The surface covered by this antibody Fv lay mainly on two helical stretches of a coiled coil domain-containing protein from Thiotrichaceae. One, near the N-terminus, was rich in lysines, while the other presented aspartates beside a leucine and an alanine. All structures and outcomes here were predicted computationally, and none was tested by experiment.

Target sequence: MDTKHAYIKKMKAQLDELEANIGRYQAKADQASADAEIEYKAKVEELKEQRTEAKEWLDKVADASDDAWDSLKDGFTDAYDRMKKVFS

Starting antibody: VH: QVQLQESGGDLVKPGGSLRLSCAASGFTFSDYFMNWVRQAPGKGLEWLSSISRAGKGTNYADSVKGRFTISRDNAKNSLYLQMNSLRAEDTAVYYCARDSDPYSPGDGLDYWGQGTLVTVSS VL: QSALTQPPSASGSPGQSVTISCTGTSSVFGNDYGVSWYQQHPGKAPKLMIYEVSKRPSGVPDRFSGSKSGNTASLTVSGLQAEDEADYFCSSDGDDDTLVFGGGTKLTVL

Predicted structure:
């Protein structure tokens, strides 16, 4: 049912949401007391790690042929599902 | 600052071959999908082909599949279109265009070259 | 042959608004694929005005807006100016990483 294009669009949407949340938590860190700042910065680093993984998967599949996509699809989907849980 | 410059358009006979080039500058060429689009005189735009950042993924319109080959040389910041078995209906201005989306083609062609004219006539 | 249908012409007076339609089949538009709009002046290359249905590239005035409802995408040009007189093309992703263009609309500013 879902094409490679459709999977890429879903991951791109999650990446956009990650970028927005990184910005939101960075702003909270900038305005926080010293104690709260540590927690907000830790959340920012967690989200940046997720962003890095999402971009790495997008990079892998962007140049993939149809045959290569068949072998990457499960890993891509697993990464997408893990990232989606960060927001739910 | 982003610049795309096509070259290689010429007059050719039906059945002939021609190779178009597109020189890119002002951006990191290897970060972008690239496209070829043509426009017959007085007509609309027709997408022809796309190529992924490293050149491993290619796609073609049915009208040119099997006759045209897109390729790129990232070391030379250059995009190519090899056109074989040319027909009169291939007469058009040929544009190269940068895709705005780094992960999939067709999401908006944000920079275009000036075009190069190919005429296929007896 | 284009799978996207545009009216061949549209017109409006300076300062007014004009909407150009782009109608596809459900197989082209029904999957929430992105829509782009291009402006082309005579003798010039096309210029991207709208992408992903409604987003504007940097440098494109906010009087250009895009929308989509069902199988019809629309480009609205408000506050019409003489330089808006041009050909306008819609485009959409096809299946399997292809791209299709509409037939184009010639906008005249009267």

The prefixes H: and L: mark the antibody's heavy and light chains, each numbered sequentially, and residues without a prefix belong to the target.

In the starting model, CDR-H2 gathered around Asp63, hydrogen bonding to it through H:Ser52 and the backbone of H:Ala54, H:Gly55 and H:Lys56. Nearby, H:Arg53 formed a salt bridge with Asp59, and H:Phe33 rested on Ala62. In CDR-H3, H:Asp101 paired with Lys12, H:Tyr103 lay against Lys12 and Leu58, and H:Ser104 met Ile8. L:Tyr33 and L:Asp93 contacted His5, and the backbone of L:Asp32 hydrogen bonded to Lys9.

## Variant 1: H:A54K

The binder with H:A54K was predicted to bind more strongly than the starting design. Alanine had offered Asp63 only a backbone hydrogen bond. Lysine kept that bond and also packed against Asp63, while the backbone of H:Arg53 gained a hydrogen bond to the same residue. A longer, positive side chain plausibly suited this acidic patch, although no new salt bridge appeared. This variant became the current lead.

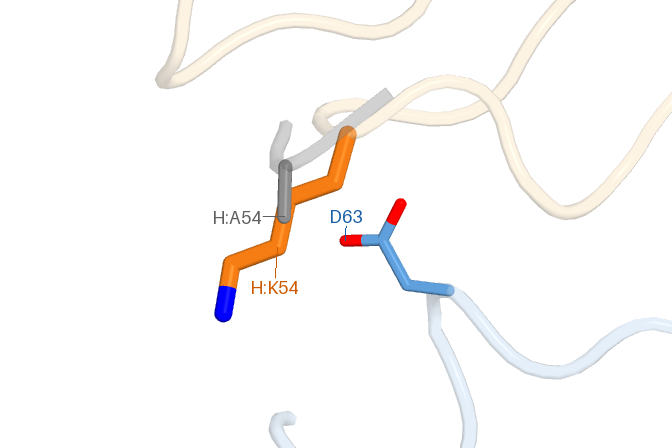
H:A54K beside Asp63, with the old side chain in gray, the new one in orange and the target in blue. The close-ups each come from a single predicted structure, whose polar contacts are dashed; some don't hold up in repeat predictions, and the text doesn't count them.

## Variant 2: H:Y103G + H:S104G + L:Y33D

The H:Y103G + H:S104G + L:Y33D change badly hurt predicted binding. In the lead, H:Tyr103 lay across Lys12, Leu58 and Asp59, H:Ser104 grazed Ile8 and Lys12, and L:Tyr33 rested on Ala6. The variant could not be placed reliably on the target. Removing the aromatic rings and loosening CDR-H3 with glycines probably cost packing, but the mutations could not be judged separately. None was kept.

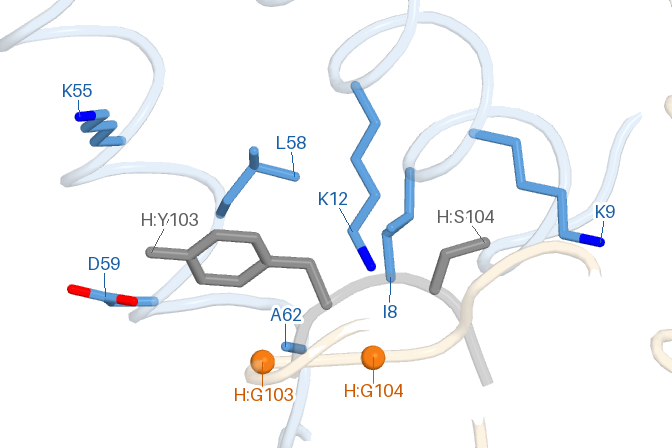
H:Y103G + H:S104G, with target residues including Ile8, Lys12, Leu58 and Asp59.

## Variant 3: L:Y33V + L:D96L

Computationally, the binder carrying L:Y33V + L:D96L bound less well than the current lead. Where the CDR-L1 tyrosine had packed against Ala6, valine only brushed Lys9. In CDR-L3, leucine stayed at the edge of Thr3, as aspartate had. The H:Arg53 backbone bond to Asp63 also disappeared. Valine may have been too short to replace the ring, though the lost negative charge could also have mattered. The lead stood.

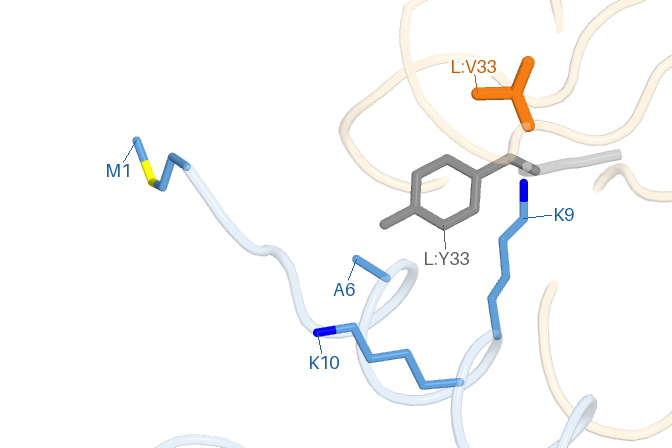
L:Y33V near Met1, Ala6, Lys9 and Lys10.

## Variant 4: H:G57H + H:S104R + L:D93P

The H:G57H + H:S104R + L:D93P variant showed greatly reduced binding in the prediction and was dropped. H:Gly57 had sat lightly against Asp63, Ala64 and Ser65, H:Ser104 had skimmed Ile8 and Lys12, and L:Asp93 had formed a salt bridge with Lys9 in the lead. No dependable pose emerged. Proline could not have kept that bridge, and arginine may have been repelled by the target's lysines, but neither effect was isolated.

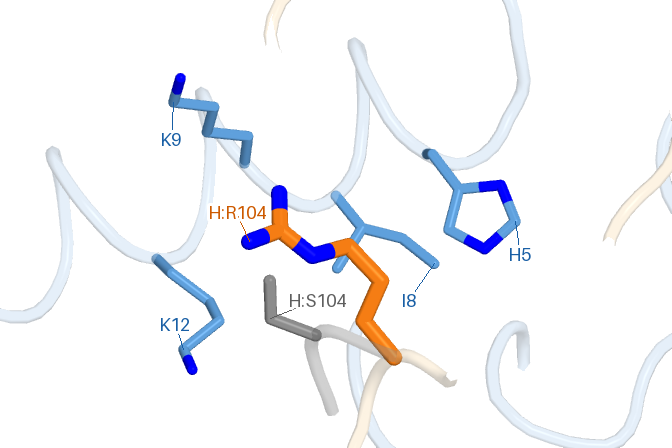
H:S104R with His5, Ile8, Lys9 and Lys12.

## Variant 5: H:S52Y

When H:S52Y was evaluated, the binder was predicted to bind more weakly than the current lead. Serine had nestled against Asp63 and hydrogen bonded to it, whereas tyrosine made only glancing contact with Lys4, Ala62, Asp63 and Ala64. H:Phe33 lost its packing on Ala62, and H:Arg53 and H:Lys54 lost their backbone bonds to Asp63. New links from H:Arg53 to the Asp59 backbone and from H:Asp107 to Lys12 did not compensate. The ring seemed too large for the site, and serine stayed.

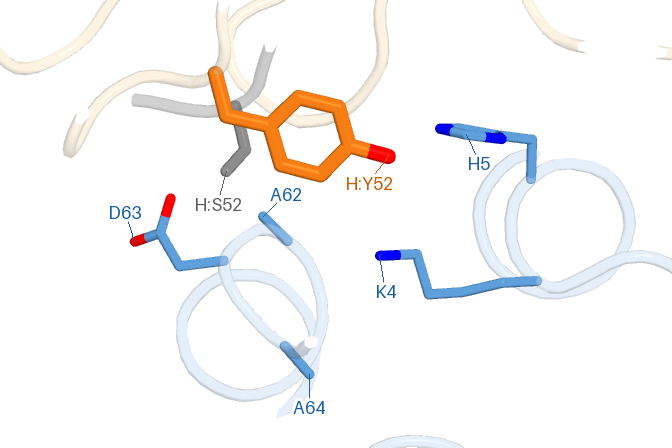
H:S52Y among Lys4, His5, Ala62, Asp63 and Ala64.

## Variant 6: H:G57F + H:Y103F

The H:G57F + H:Y103F change severely weakened modelled binding and was discarded. Glycine had bordered Asp63, Ala64 and Ser65, and tyrosine had covered Lys12, Leu58 and Asp59, but the variant's placement was too uncertain to assign contacts. Adding a whole ring in CDR-H2 was the larger chemical change, although losing the tyrosine hydroxyl may have contributed.

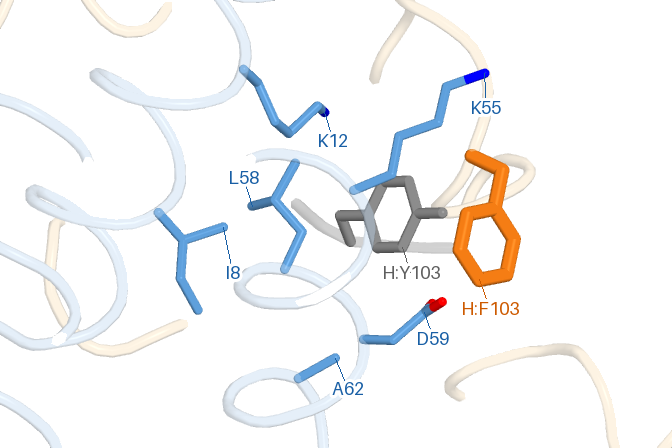
H:Y103F laid onto the earlier design's pose, near Lys12, Leu58 and Asp59.

## Variant 7: H:Y103V + L:K55F

Computationally, the binder carrying H:Y103V + L:K55F compared very unfavorably with the current lead. It found no convincing position on the target. L:Lys55, in CDR-L2, had made no lasting contact, so suspicion fell on the short, branched valine, which probably could not span Lys12 and Leu58 as tyrosine had. An indirect effect of L:K55F remained possible, and neither mutation was retained.

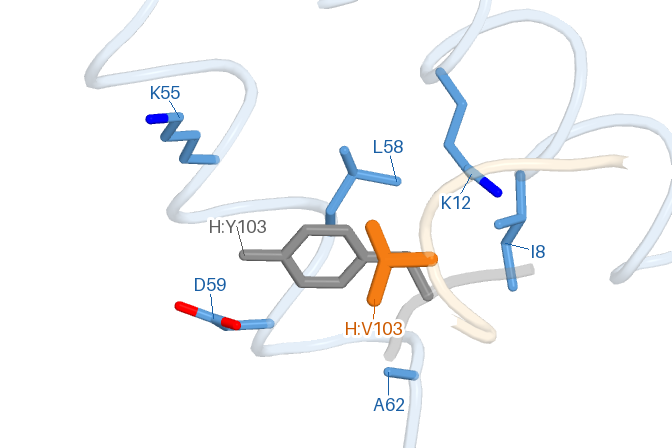
H:Y103V superimposed on the earlier design's pose, with Lys12, Leu58 and Ala62 among the surrounding residues.

## Variant 8: H:F33W

The H:F33W variant showed sharply reduced predicted binding. The CDR-H1 phenylalanine had rested on Ala62, and with tryptophan the complex could not be modelled with confidence. Alanine lets a ring approach a helix closely, so there may have been no room for the larger indole. Phenylalanine remained in the lead.

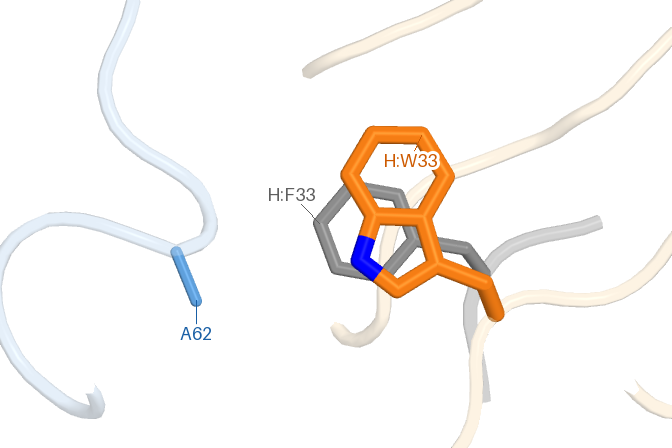
H:F33W beside Ala62.

## Variant 9: H:S52W

With H:S52W, the binder was expected to bind more weakly than the current lead, and it was set aside. No trustworthy pose showed what replaced serine's hydrogen bond and packing with Asp63. Together with the tyrosine result, this suggested that a small polar side chain fitted here better than an aromatic one.

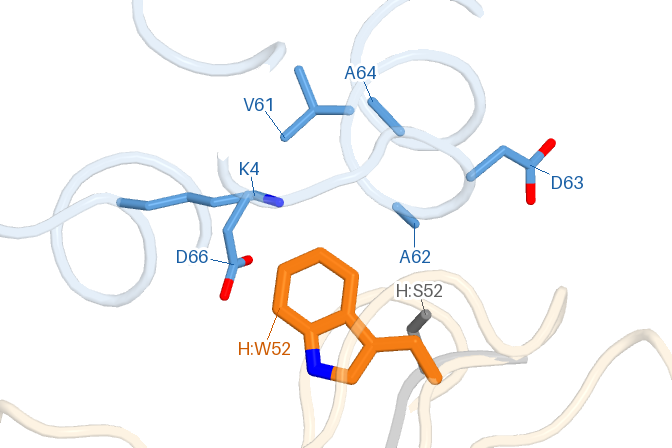
H:S52W with target residues including Lys4, Ala62, Asp63 and Ala64.

## Variant 10: H:G57T

The H:G57T change hurt predicted binding and was not kept. Glycine had only skirted Asp63, Ala64 and Ser65, where the target helix gave way to a loop, and threonine's contacts could not be established. Its branched side chain may have crowded the site or restricted a CDR-H2 backbone shape that glycine allowed.

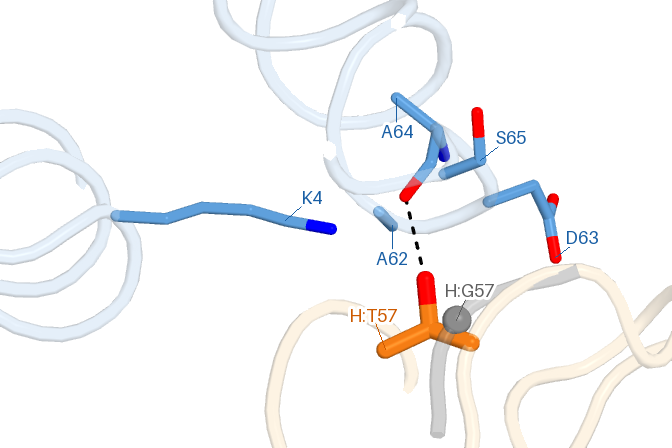
H:G57T near Lys4 and the stretch from Ala62 to Ser65.

## Variant 11: H:G57M

Computationally, the binder carrying H:G57M bound less favorably than the current lead. Methionine exchanged glycine's light contacts for similarly faint ones with Lys4, Ala62 and Ala64. Hydrogen bonds were lost between the H:Arg53 backbone and Asp63, and between L:Asp97 and the His5 backbone. Since both flexible and branched replacements fared worse, the position appeared to prefer having no side chain, and glycine stayed.

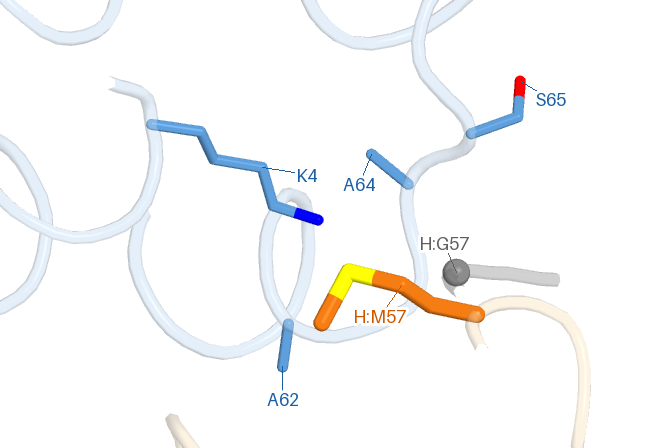
H:G57M with Lys4, Ala62, Ala64 and Ser65.

## Variant 12: L:G94D

The L:G94D variant showed essentially unchanged binding in the model. Neither glycine nor aspartate at this CDR-L3 position held a consistent contact with the target, so the added charge presumably had no partner there. The lead was left as it was.

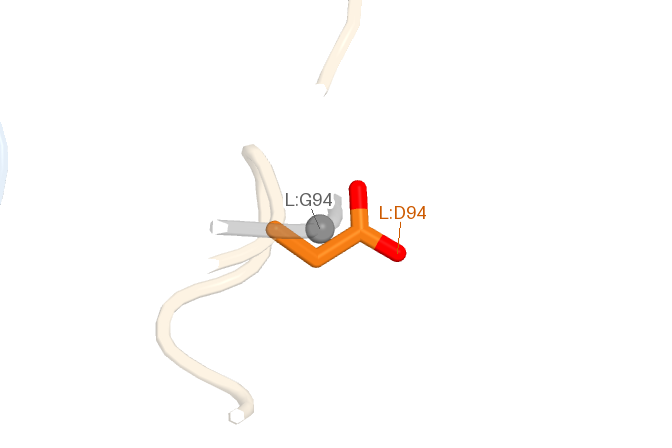
L:G94D, with no target residue close enough to be drawn.

## Variant 13: H:D101Y + L:Y33A

On evaluation, H:D101Y + L:Y33A gave weaker predicted binding than the current lead. Tyrosine replaced the salt bridge to Lys12 with packing against Lys12 and Asp16, while the light-chain alanine gave up Ala6 and scarcely reached Lys9.

The pose also shifted. H:Lys54 gained a salt bridge with Asp59 and the H:Gly57 backbone bonded to Asp63, but Asp63 lost its packing with H:Ser52 and its bonds to the H:Arg53 and H:Lys54 backbone. Losing either the charge pair or the light-chain ring could have prompted the shift. The lead was retained.

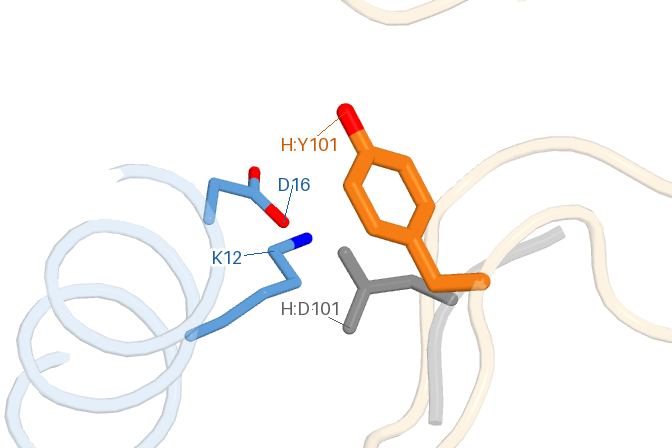
H:D101Y beside Lys12 and Asp16, with the old binder laid onto the new pose.

## Variant 14: H:Y103W + L:Y33F + L:D93H

The H:Y103W + L:Y33F + L:D93H change helped predicted binding. Tryptophan kept tyrosine's contacts with Lys12 and Leu58 and packed against Leu15 in place of Asp59. L:Phe33 covered His5 and Lys9 as well as Ala6. L:His93 lay against His5, giving up the aspartate's salt bridge with Lys9, and the H:Gly55 backbone lost its bond to Asp63. Broader aromatic packing apparently outweighed these polar losses, though no single mutation could be credited. All three entered the new lead.

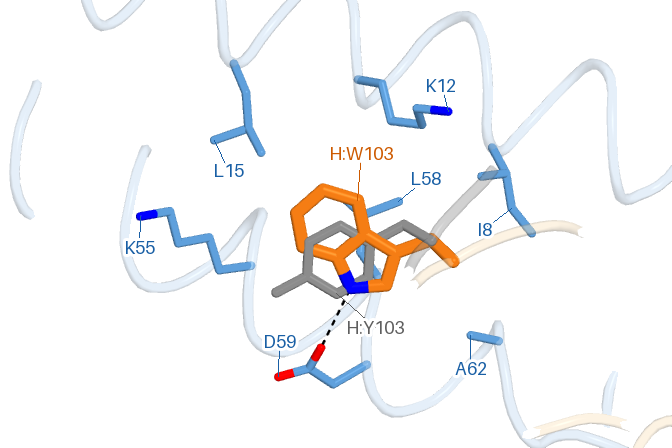
H:Y103W among target residues including Lys12, Leu15, Leu58 and Asp59.

## Variant 15: H:L109F + L:D96E

Computationally, the binder carrying H:L109F + L:D96E bound more favorably than the current lead and replaced it. The mutated residues' own contacts did not explain this: H:Phe109 in CDR-H3, like leucine, had no stable target contact, and L:Glu96, like aspartate, only grazed Thr3. Elsewhere, H:Gly55 regained its backbone bond to Asp63, H:Ser104 settled against Ile8, and L:Asn31 met Ala6. The benefit may have come from a subtle repositioning of the loops.

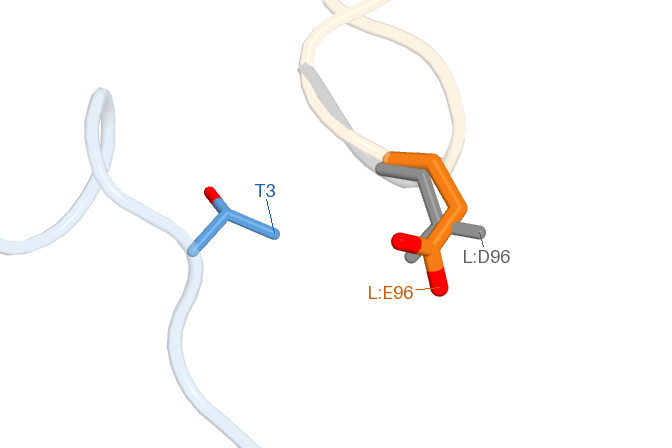
L:D96E beside Thr3.

## Variant 16: L:D32E + L:D97Y

The L:D32E + L:D97Y variant showed much lower computed binding and was rejected. L:Glu32 preserved the backbone bond to Lys9. L:Asp97, however, had hydrogen bonded to Thr3 and the His5 backbone while packing against His5, and tyrosine abandoned all of this to lie on Asp66. Contacts from H:Pro105 to His5 and L:Asn31 to Ala6 vanished, as did the salt bridge from H:Asp107 to Lys12. L:D97Y was the likelier cause, although it was not tried alone.

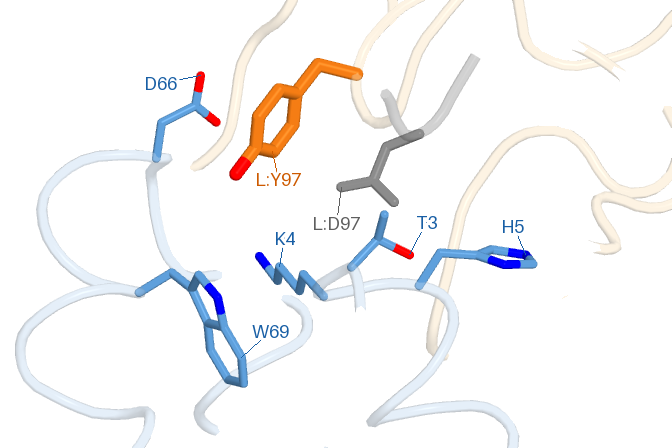
L:D97Y with Thr3, Lys4, His5, Asp66 and Trp69.

## Variant 17: H:R53N

The binder with H:R53N was predicted to bind more weakly than the current lead. Arginine had supplied a salt bridge to Asp59 and a backbone bond to Asp63, whereas asparagine merely brushed Asp63. A new bond joined the backbones of H:Gly57 and Asp63, but H:Ser104 lost its packing on Ile8, as did L:Asn31 on Ala6. Asparagine probably lacked both the reach and the charge to engage Asp59, and arginine was kept.

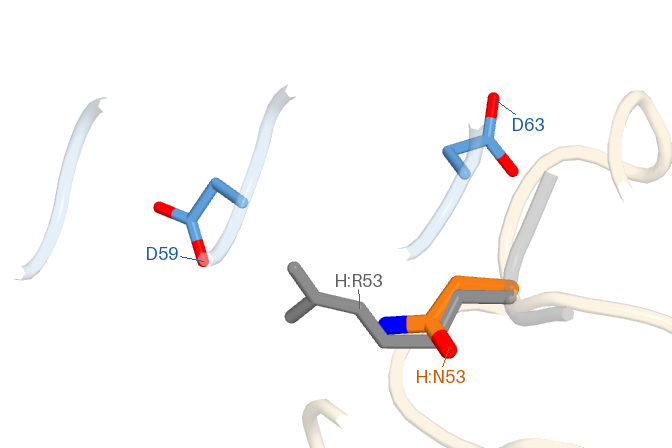
H:R53N near Asp59 and Asp63.

## The resulting design

The best design was variant 15, which carried H:A54K + H:Y103W + H:L109F + L:Y33F + L:D93H + L:D96E. Its predicted binding was far better than that of the start, and its interface was modelled with moderate confidence.

Final antibody: VH: QVQLQESGGDLVKPGGSLRLSCAASGFTFSDYFMNWVRQAPGKGLEWLSSISRKGKGTNYADSVKGRFTISRDNAKNSLYLQMNSLRAEDTAVYYCARDSDPWSPGDGFDYWGQGTLVTVSS VL: QSALTQPPSASGSPGQSVTISCTGTSSVFGNDFGVSWYQQHPGKAPKLMIYEVSKRPSGVPDRFSGSKSGNTASLTVSGLQAEDEADYFCSSHGDEDTLVFGGGTKLTVL

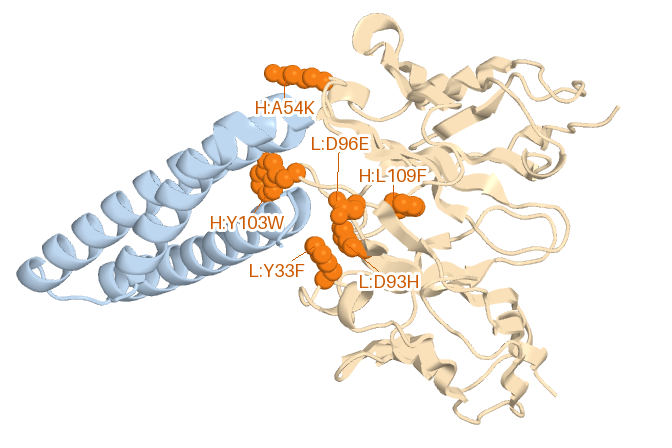
The final complex, with the target in pale blue, the binder in pale orange and the side chains that differ from the start as orange spheres.

On the acidic patch, the predictions favored a CDR-H2 loop fitted closely around Asp63, with a small hydrogen-bonding H:Ser52, a long positive H:Arg53 reaching Asp59, H:Lys54 packed alongside, and H:Gly57 left without a side chain. Against Ala62, they preferred H:Phe33 to a larger ring.

Between the helical stretches, they favored a design with a broad aromatic residue, H:Trp103, which in the final model covered Lys12, Leu15, Leu58 and Ala62 and hydrogen bonded to Asp59. Acidic H:Asp101 and H:Asp107 paired with Lys12. Toward the N-terminus, the rings of L:Phe33 and L:His93 met His5, while L:Asp97 hydrogen bonded to Thr3 and the His5 backbone. These preferences rested on modelled contacts and combined mutations, so they were less certain.

The predictions argued against added bulk at H:Phe33, H:Ser52 or H:Gly57 and against a short neutral replacement for H:Arg53. More tentatively, they disfavored small residues in place of H:Trp103 or L:Phe33, and aromatic rings in place of H:Asp101 or L:Asp97.